The target is a bacterial DUF6883 domain-containing protein.

Target sequence: MAKLPNAEKAIIDAEKLHGYILSFVHPVGRFKAAFFQKLGYSAENWEAFEQHLRELILSHDVTGVEESPYGRKFVVEGAMTGPSGGTVQIVTIWVILKEESIPRLVMAYPGGL

Starting minibinder: QDEIALQAFLSTLDEDQEKVFERILKENGGDYFKAMRQRIKPMLKTPEGRKKYDRMLAVYKQYQ

The predicted pose of the binder on its target:
């Protein structure tokens, strides 16, 4: 298995982190935010979440690849230890759009499910 | 009341799946448990879906 292509250059949209994944304003998405909050991640310290996502993709191989009309989707899974000290398995989803070479974060959620 | 199951299920949804669940939630008057039961009913009809659901719960409980 190989690492995510161009993982060191991956694009992680700050708004996706503090405005969606770690946000409690969405009536359904807030349950994902609640999960990450137990690990110590919040919209206020979203940079820590970004740093740990970058560390995860640099240290773990791709566990899945899927072709789509818009590009290639990559799955990278690994253990993540949050600011609270808890360690959980996390699934991250990335896309390299057609005619691009740099992965973009799509989603992150609890793994093993 | 199965609060842990609700938390586990909803934490794993992608953006499109969240939009679907919001619609089901509205159809059920904001009752999250009714909406969840409606949403998972097809999955629980197959042995594969039941195994996936049970696995989800078992793994999520390890994180509590």
């Amino acid at each position: 298995m190989a690492k995510l292509p161009n993982a060191e250059k991956a694009i992680i949209d700050a708004e996706k982190l503090h405005g969606y994944i770690l946000s409690f304003v969405h009536p359904v998405g807030r349950f994902k935010a609640a999960f990450f909050q137990k690990l110590g991640y919040s919209a206020e310290n979203w940079e820590a979440f970004e740093q740990h996502l970058r560390e995860l993709i640099l240290s773990h191989d791709v566990t899945g690849v899927e072709e789509s009309p818009y590009g290639r989707k990559f799955v990278v899974e690994g253990a993540m230890t949050g600011p609270s000290g808890g360690t959980v398995q996390i699934v991250t989803i990335w896309v390299i759009l057609k005619e691009e070479s740099i992965p973009r974060l799509v989603m992150a959620y609890p793994g093993g499910l | 009341q199965d609060e842990i199951a609700l938390q586990a299920f909803l934490s794993t949804l992608d953006e499109d799946q969240e939009k679907v669940f919001e619609r089901i939630l509205k159809e059920n008057g904001g009752d999250y448990f009714k909406a969840m039961r409606q949403r998972i009913k097809p999955m629980l009809k197959t042995p594969e879906g039941r195994k996936k659901y049970d696995r989800m719960l078992a793994v999520y409980k390890q994180y509590q």

All structures and binding changes here are computed predictions, not measurements.

The first variant made the mutation L10G in helix 1, removing a leucine that rested against the target's F31. This was predicted to impair binding severely. The model could no longer place the binder with confidence, perhaps because glycine both removed a hydrophobic contact and loosened this version of the helix. The starting design remained the baseline.

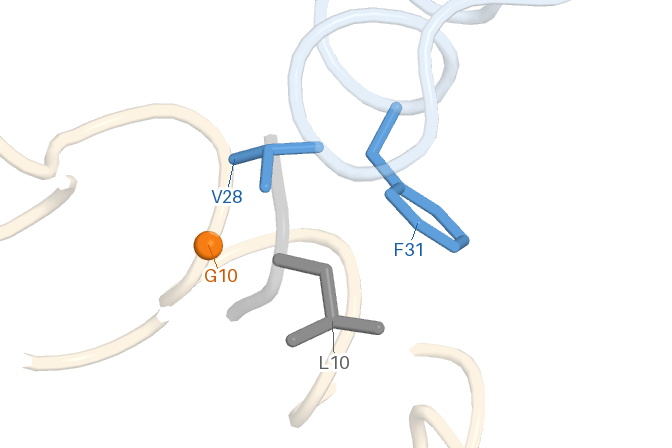
L10G beside target V28 and F31, with the old side chain in gray, the new residue in orange and the target's residues in blue. The close-ups each come from a single predicted structure, whose polar contacts are dashed; the discussion ignores those that don't recur across predictions.

The next variant paired L10G with S11A, at a serine that made a backbone hydrogen bond to target K32. It ranked higher, and both mutations entered the baseline. Positions 10 and 11 now each made a backbone hydrogen bond to K32, A11 touched target F31 and P110, and binder D14 and E15 reached target Y109 and V106, respectively. Adding S11A had reversed the effect of L10G alone, possibly because alanine favors helices and fits a close, nonpolar contact.

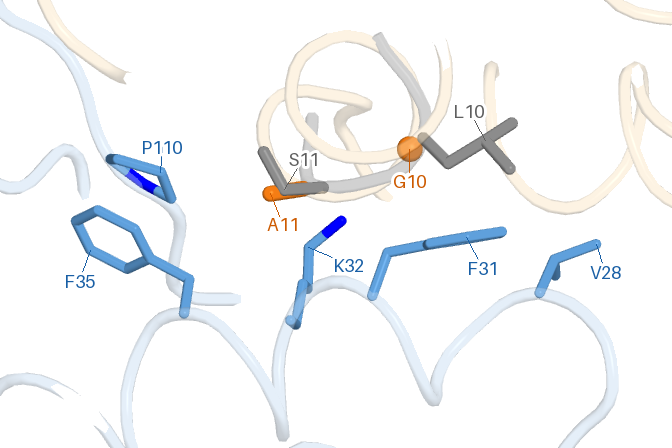
S11A and L10G with target F31, K32 and P110.

E22P in helix 2 replaced a glutamate lying against target V28, while Y63F in helix 4 altered a tyrosine that touched target V88 and hydrogen-bonded to the backbone of T87. The pair was expected to hurt badly and was dropped. No reliable complex emerged. Proline may have distorted the helix, though the lost hydroxyl could also have mattered.

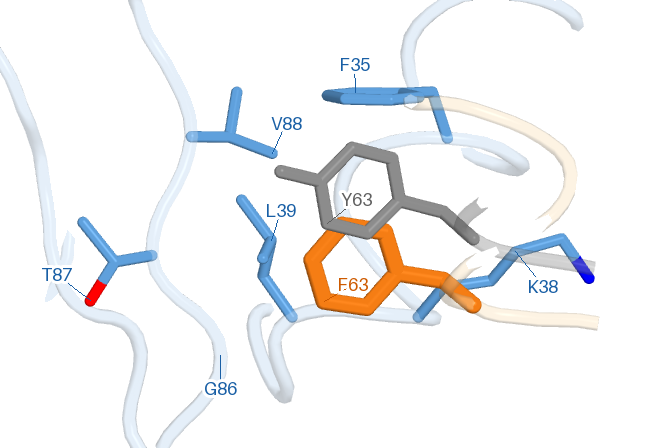
Y63F near target F35, T87 and V88.

Q7E and E22T changed a helix 1 glutamine touching target F31 and the glutamate on target V28. The predicted effect was strongly negative, so the baseline stood. The binder's placement became uncertain. A negative charge beside an aromatic ring is a plausible cause, but this variant did not separate the mutations.

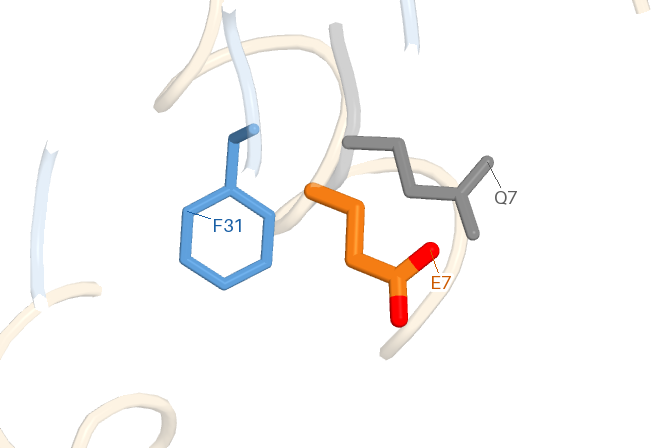
Q7E next to target F31.

L13N altered the loop after helix 1, where leucine made a backbone hydrogen bond to target K32, and M56L changed a helix 4 residue with no consistent target contact. This variant ranked far lower and was discarded. It had no well-defined binding mode. Asparagine can make the same backbone bond, so leucine's hydrophobic bulk may matter, unless M56L disturbed the fold.

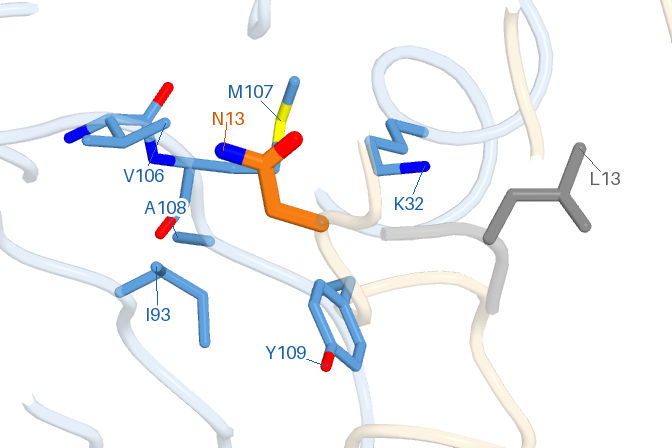
L13N laid onto the baseline's pose, with target K32, M107 and Y109.

L13W changed the same K32-bonded loop residue on its own. It was predicted to impair binding greatly, and leucine stayed. The model found no convincing arrangement, suggesting that tryptophan was too bulky for this loop.

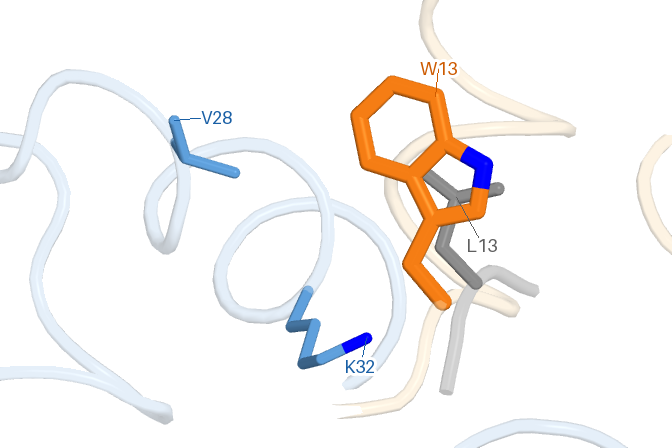
L13W with target V28 and K32.

L6V shortened a helix 1 leucine that leaned on target F31. The variant ranked far below the baseline and was set aside. With no dependable complex to inspect, a reasonable guess is that valine, shorter and less suited to helices, could not preserve that contact.

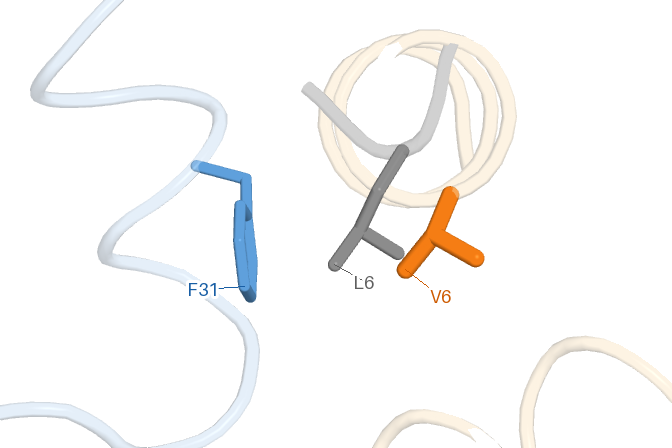
L6V beside target F31.

I24L changed a helix 2 residue with no lasting target contact, and Y63M replaced the tyrosine at target T87 and V88. Together they were predicted to improve binding, and both were kept. L24 still had no steady partner and M63 only grazed target K38, while binder E22 gained a hydrogen bond to target H26 and binder E18 stopped packing against target Y20. These shifts do not clearly explain the gain.

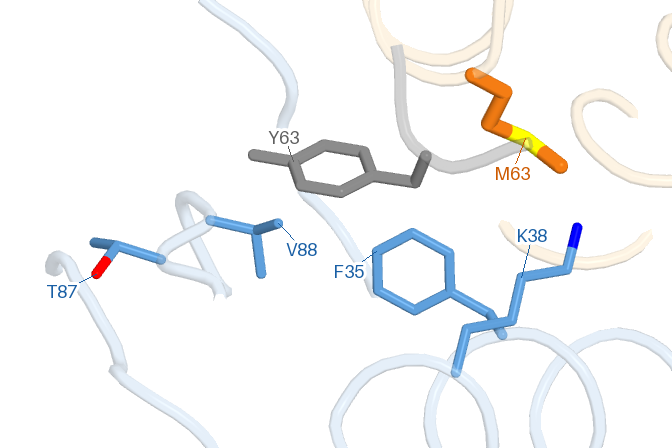
Y63M among target F35, K38, T87 and V88.

Q17A in helix 2 and F33Y in helix 3 changed two residues that did not regularly touch the target. The predicted effect was positive, making this the new baseline. Neither new residue engaged the target, but binder E18 packed against target Y20 again, and binder R55 traded contacts with target Y109 and G111 for a salt bridge to E77. The benefit was probably indirect, perhaps through helix stability or packing within the binder.

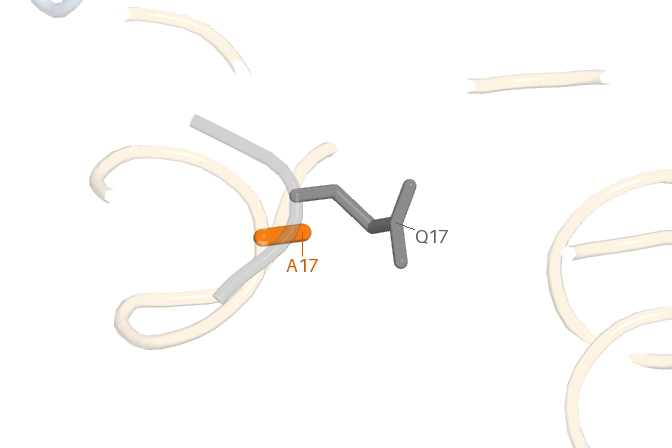
Q17A, with no target residue close enough to draw.

G10Y and T12M enlarged two helix 1 residues: a glycine that brushed target V28, F31 and K32, and a threonine against target P110. They were expected to hurt considerably and were not kept. Y10 met F31 and M12 still reached P110, but the binder shifted, losing the contact between its A11 and P110 as well as the R55 salt bridge. The extra bulk may have pushed helix 1 out of its close fit.

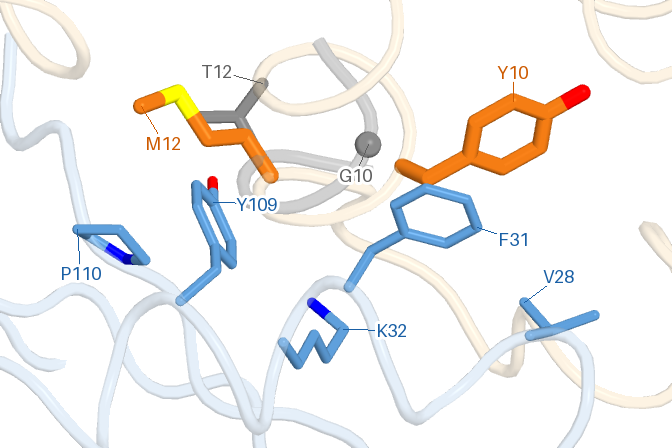
T12M and G10Y with target F31, K32 and P110.

In helix 2, E15K reversed the charge of a residue touching target V106 and M107, and F21L removed a ring resting on target V28. The result ranked much lower, leaving the baseline unchanged. The model could not settle on a complex. Repulsion from the target's nearby K16 and K73 could be responsible, as could poorer packing at V28.

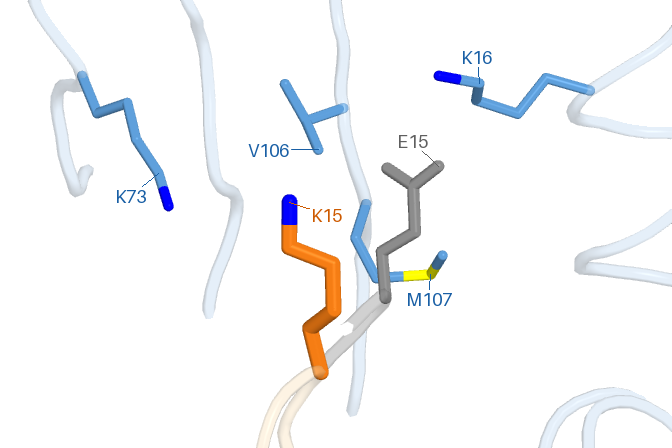
E15K near target K16, K73, V106 and M107.

L6M and A11Y both changed residues on target F31, with the alanine also touching target P110 and making a backbone hydrogen bond to K32. Their predicted effect was sharply negative, and neither was carried forward. No trustworthy placement was found. Tyrosine probably overfilled the space that suited alanine, although methionine may have contributed.

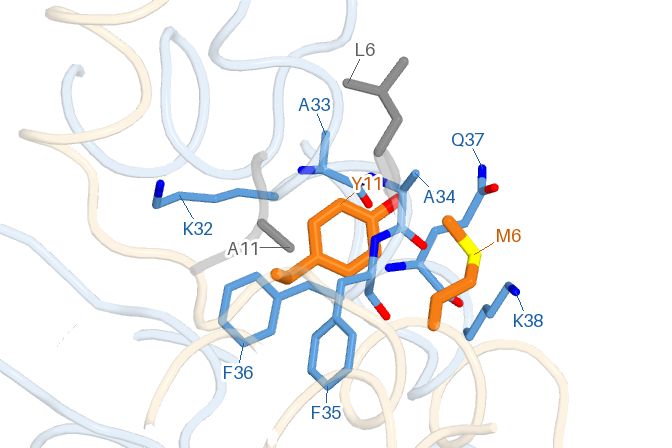
A11Y and L6M laid onto the baseline's pose, with target K32, A34 and F35.

Q7M replaced the glutamine on target F31, and D14W replaced a loop aspartate against target Y109. This combination was predicted to impair binding heavily and was rejected. The binder's position was left unresolved, so the cause is unclear, but tryptophan may have crowded the loop.

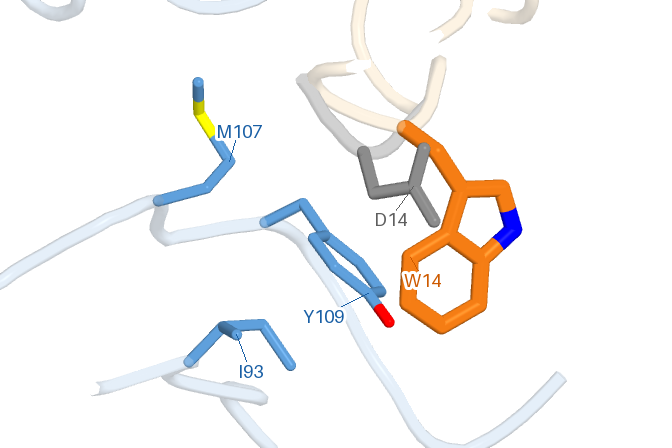
D14W with target I93, M107 and Y109.

E22T then returned alone, at a glutamate that now hydrogen-bonded to target H26 as well as touching V28. It was expected to help and joined the baseline. Threonine only skimmed V28, but helix 4 gained contacts: binder R55 with target Y109, Q62 with G112, and M63 with F35. Others were lost, including binder A11 on target F31, so the gain may reflect a small resettling of the binder. This casts suspicion on Q7E in the earlier pairing, though the baseline had changed since.

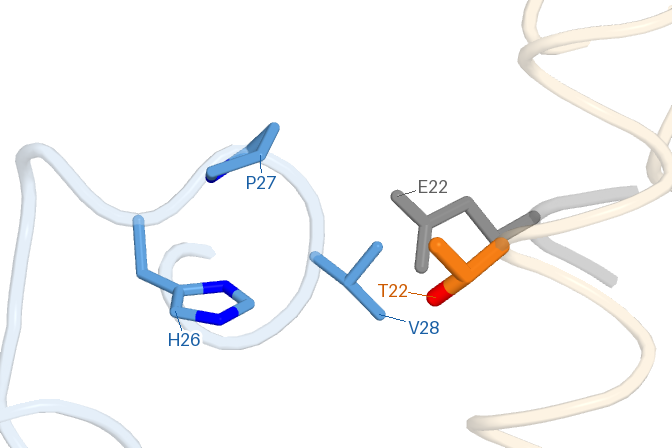
E22T beside target H26, P27 and V28.

L13I swapped the loop leucine, still backbone-bonded to target K32, for its isomer. It ranked far lower, and leucine was retained. The bond survived and binder G10 added another to K32, while binder Q62 lost target G112. The contacts hardly explain so large a drop, though branching close to the backbone may strain the loop.

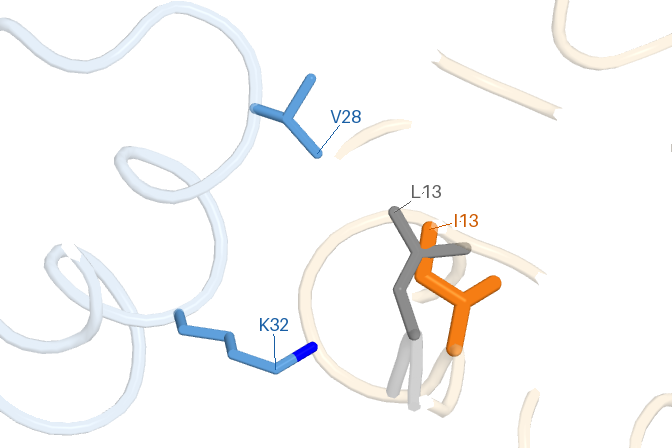
L13I with target V28 and K32.

D16E lengthened a helix 2 aspartate that only lightly touched target K73. Predicted binding was essentially unchanged, and the baseline kept aspartate. The glutamate found no consistent partner, as might be expected at the edge of an interface.

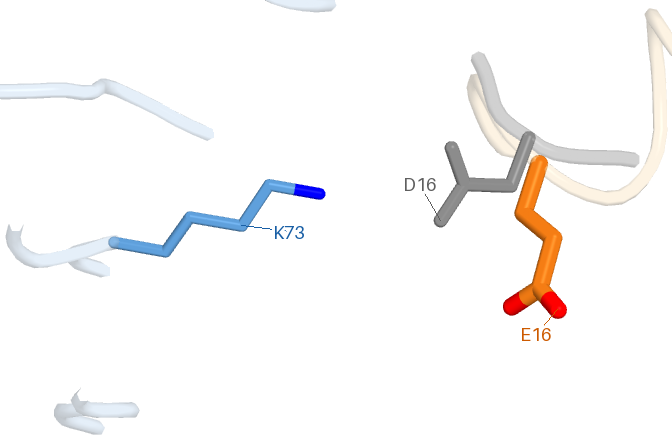
D16E near target K73.

L6Y put an aromatic ring in place of the helix 1 leucine on target F31. It was expected to hurt a great deal and was dropped. The model lost confidence in the complex. Taken with the valine and methionine variants, this suggests that the site depends on leucine's particular shape.

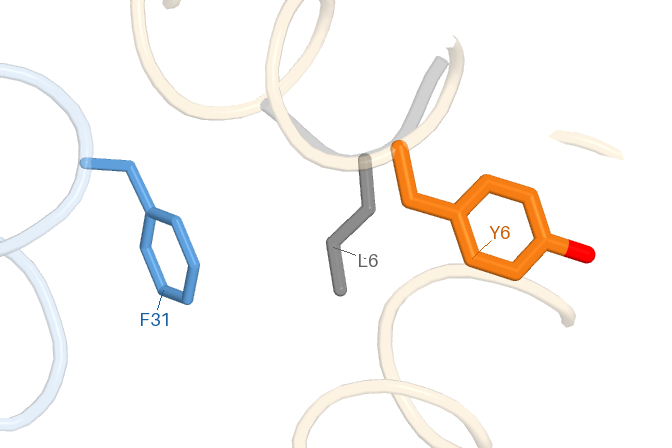
L6Y beside target F31.

The best design overall carried L10G, S11A, Q17A, E22T, I24L, F33Y and Y63M. It ranked far higher than the start, with a confidently predicted interface.

Final sequence: QDEIALQAFGATLDEDAEKVFTRLLKENGGDYYKAMRQRIKPMLKTPEGRKKYDRMLAVYKQMQ

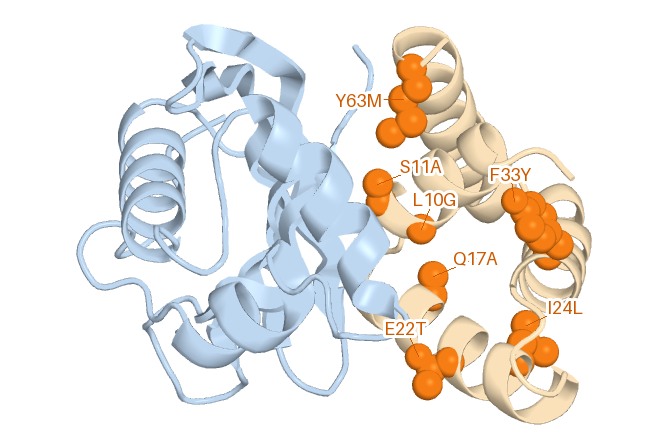
The final complex, with the target in pale blue, the binder in pale orange and the side chains that differ from the start as orange spheres.

For this target, the predictions favor a close fit around its V28, F31 and K32. The binder's L6, Q7 and Y32 meet F31, its F21 covers V28, and its A11 and L13 make backbone hydrogen bonds to K32. Leucine is the preferred side chain at binder positions 6 and 13, where even similar replacements ranked far lower. Positions 10 and 11 favor small residues, with glycine at 10 ranking well only alongside alanine at 11. Keeping binder Q7, D14, E15 and F21 also looks prudent, although each was changed only as part of a pair.

Helix 4 supplies a second patch, where binder R55 offers a positive charge to target E77, and V59, Q62 and M63 lie against target P110, G112 and F35, respectively. The predictions also favor threonine over glutamate at binder position 22 in this setting, and show that residues outside the interface can matter. They argue against added bulk at binder positions 10 to 14 and, more tentatively, against proline in helix 2, a negative charge at 7 or a positive one at 15.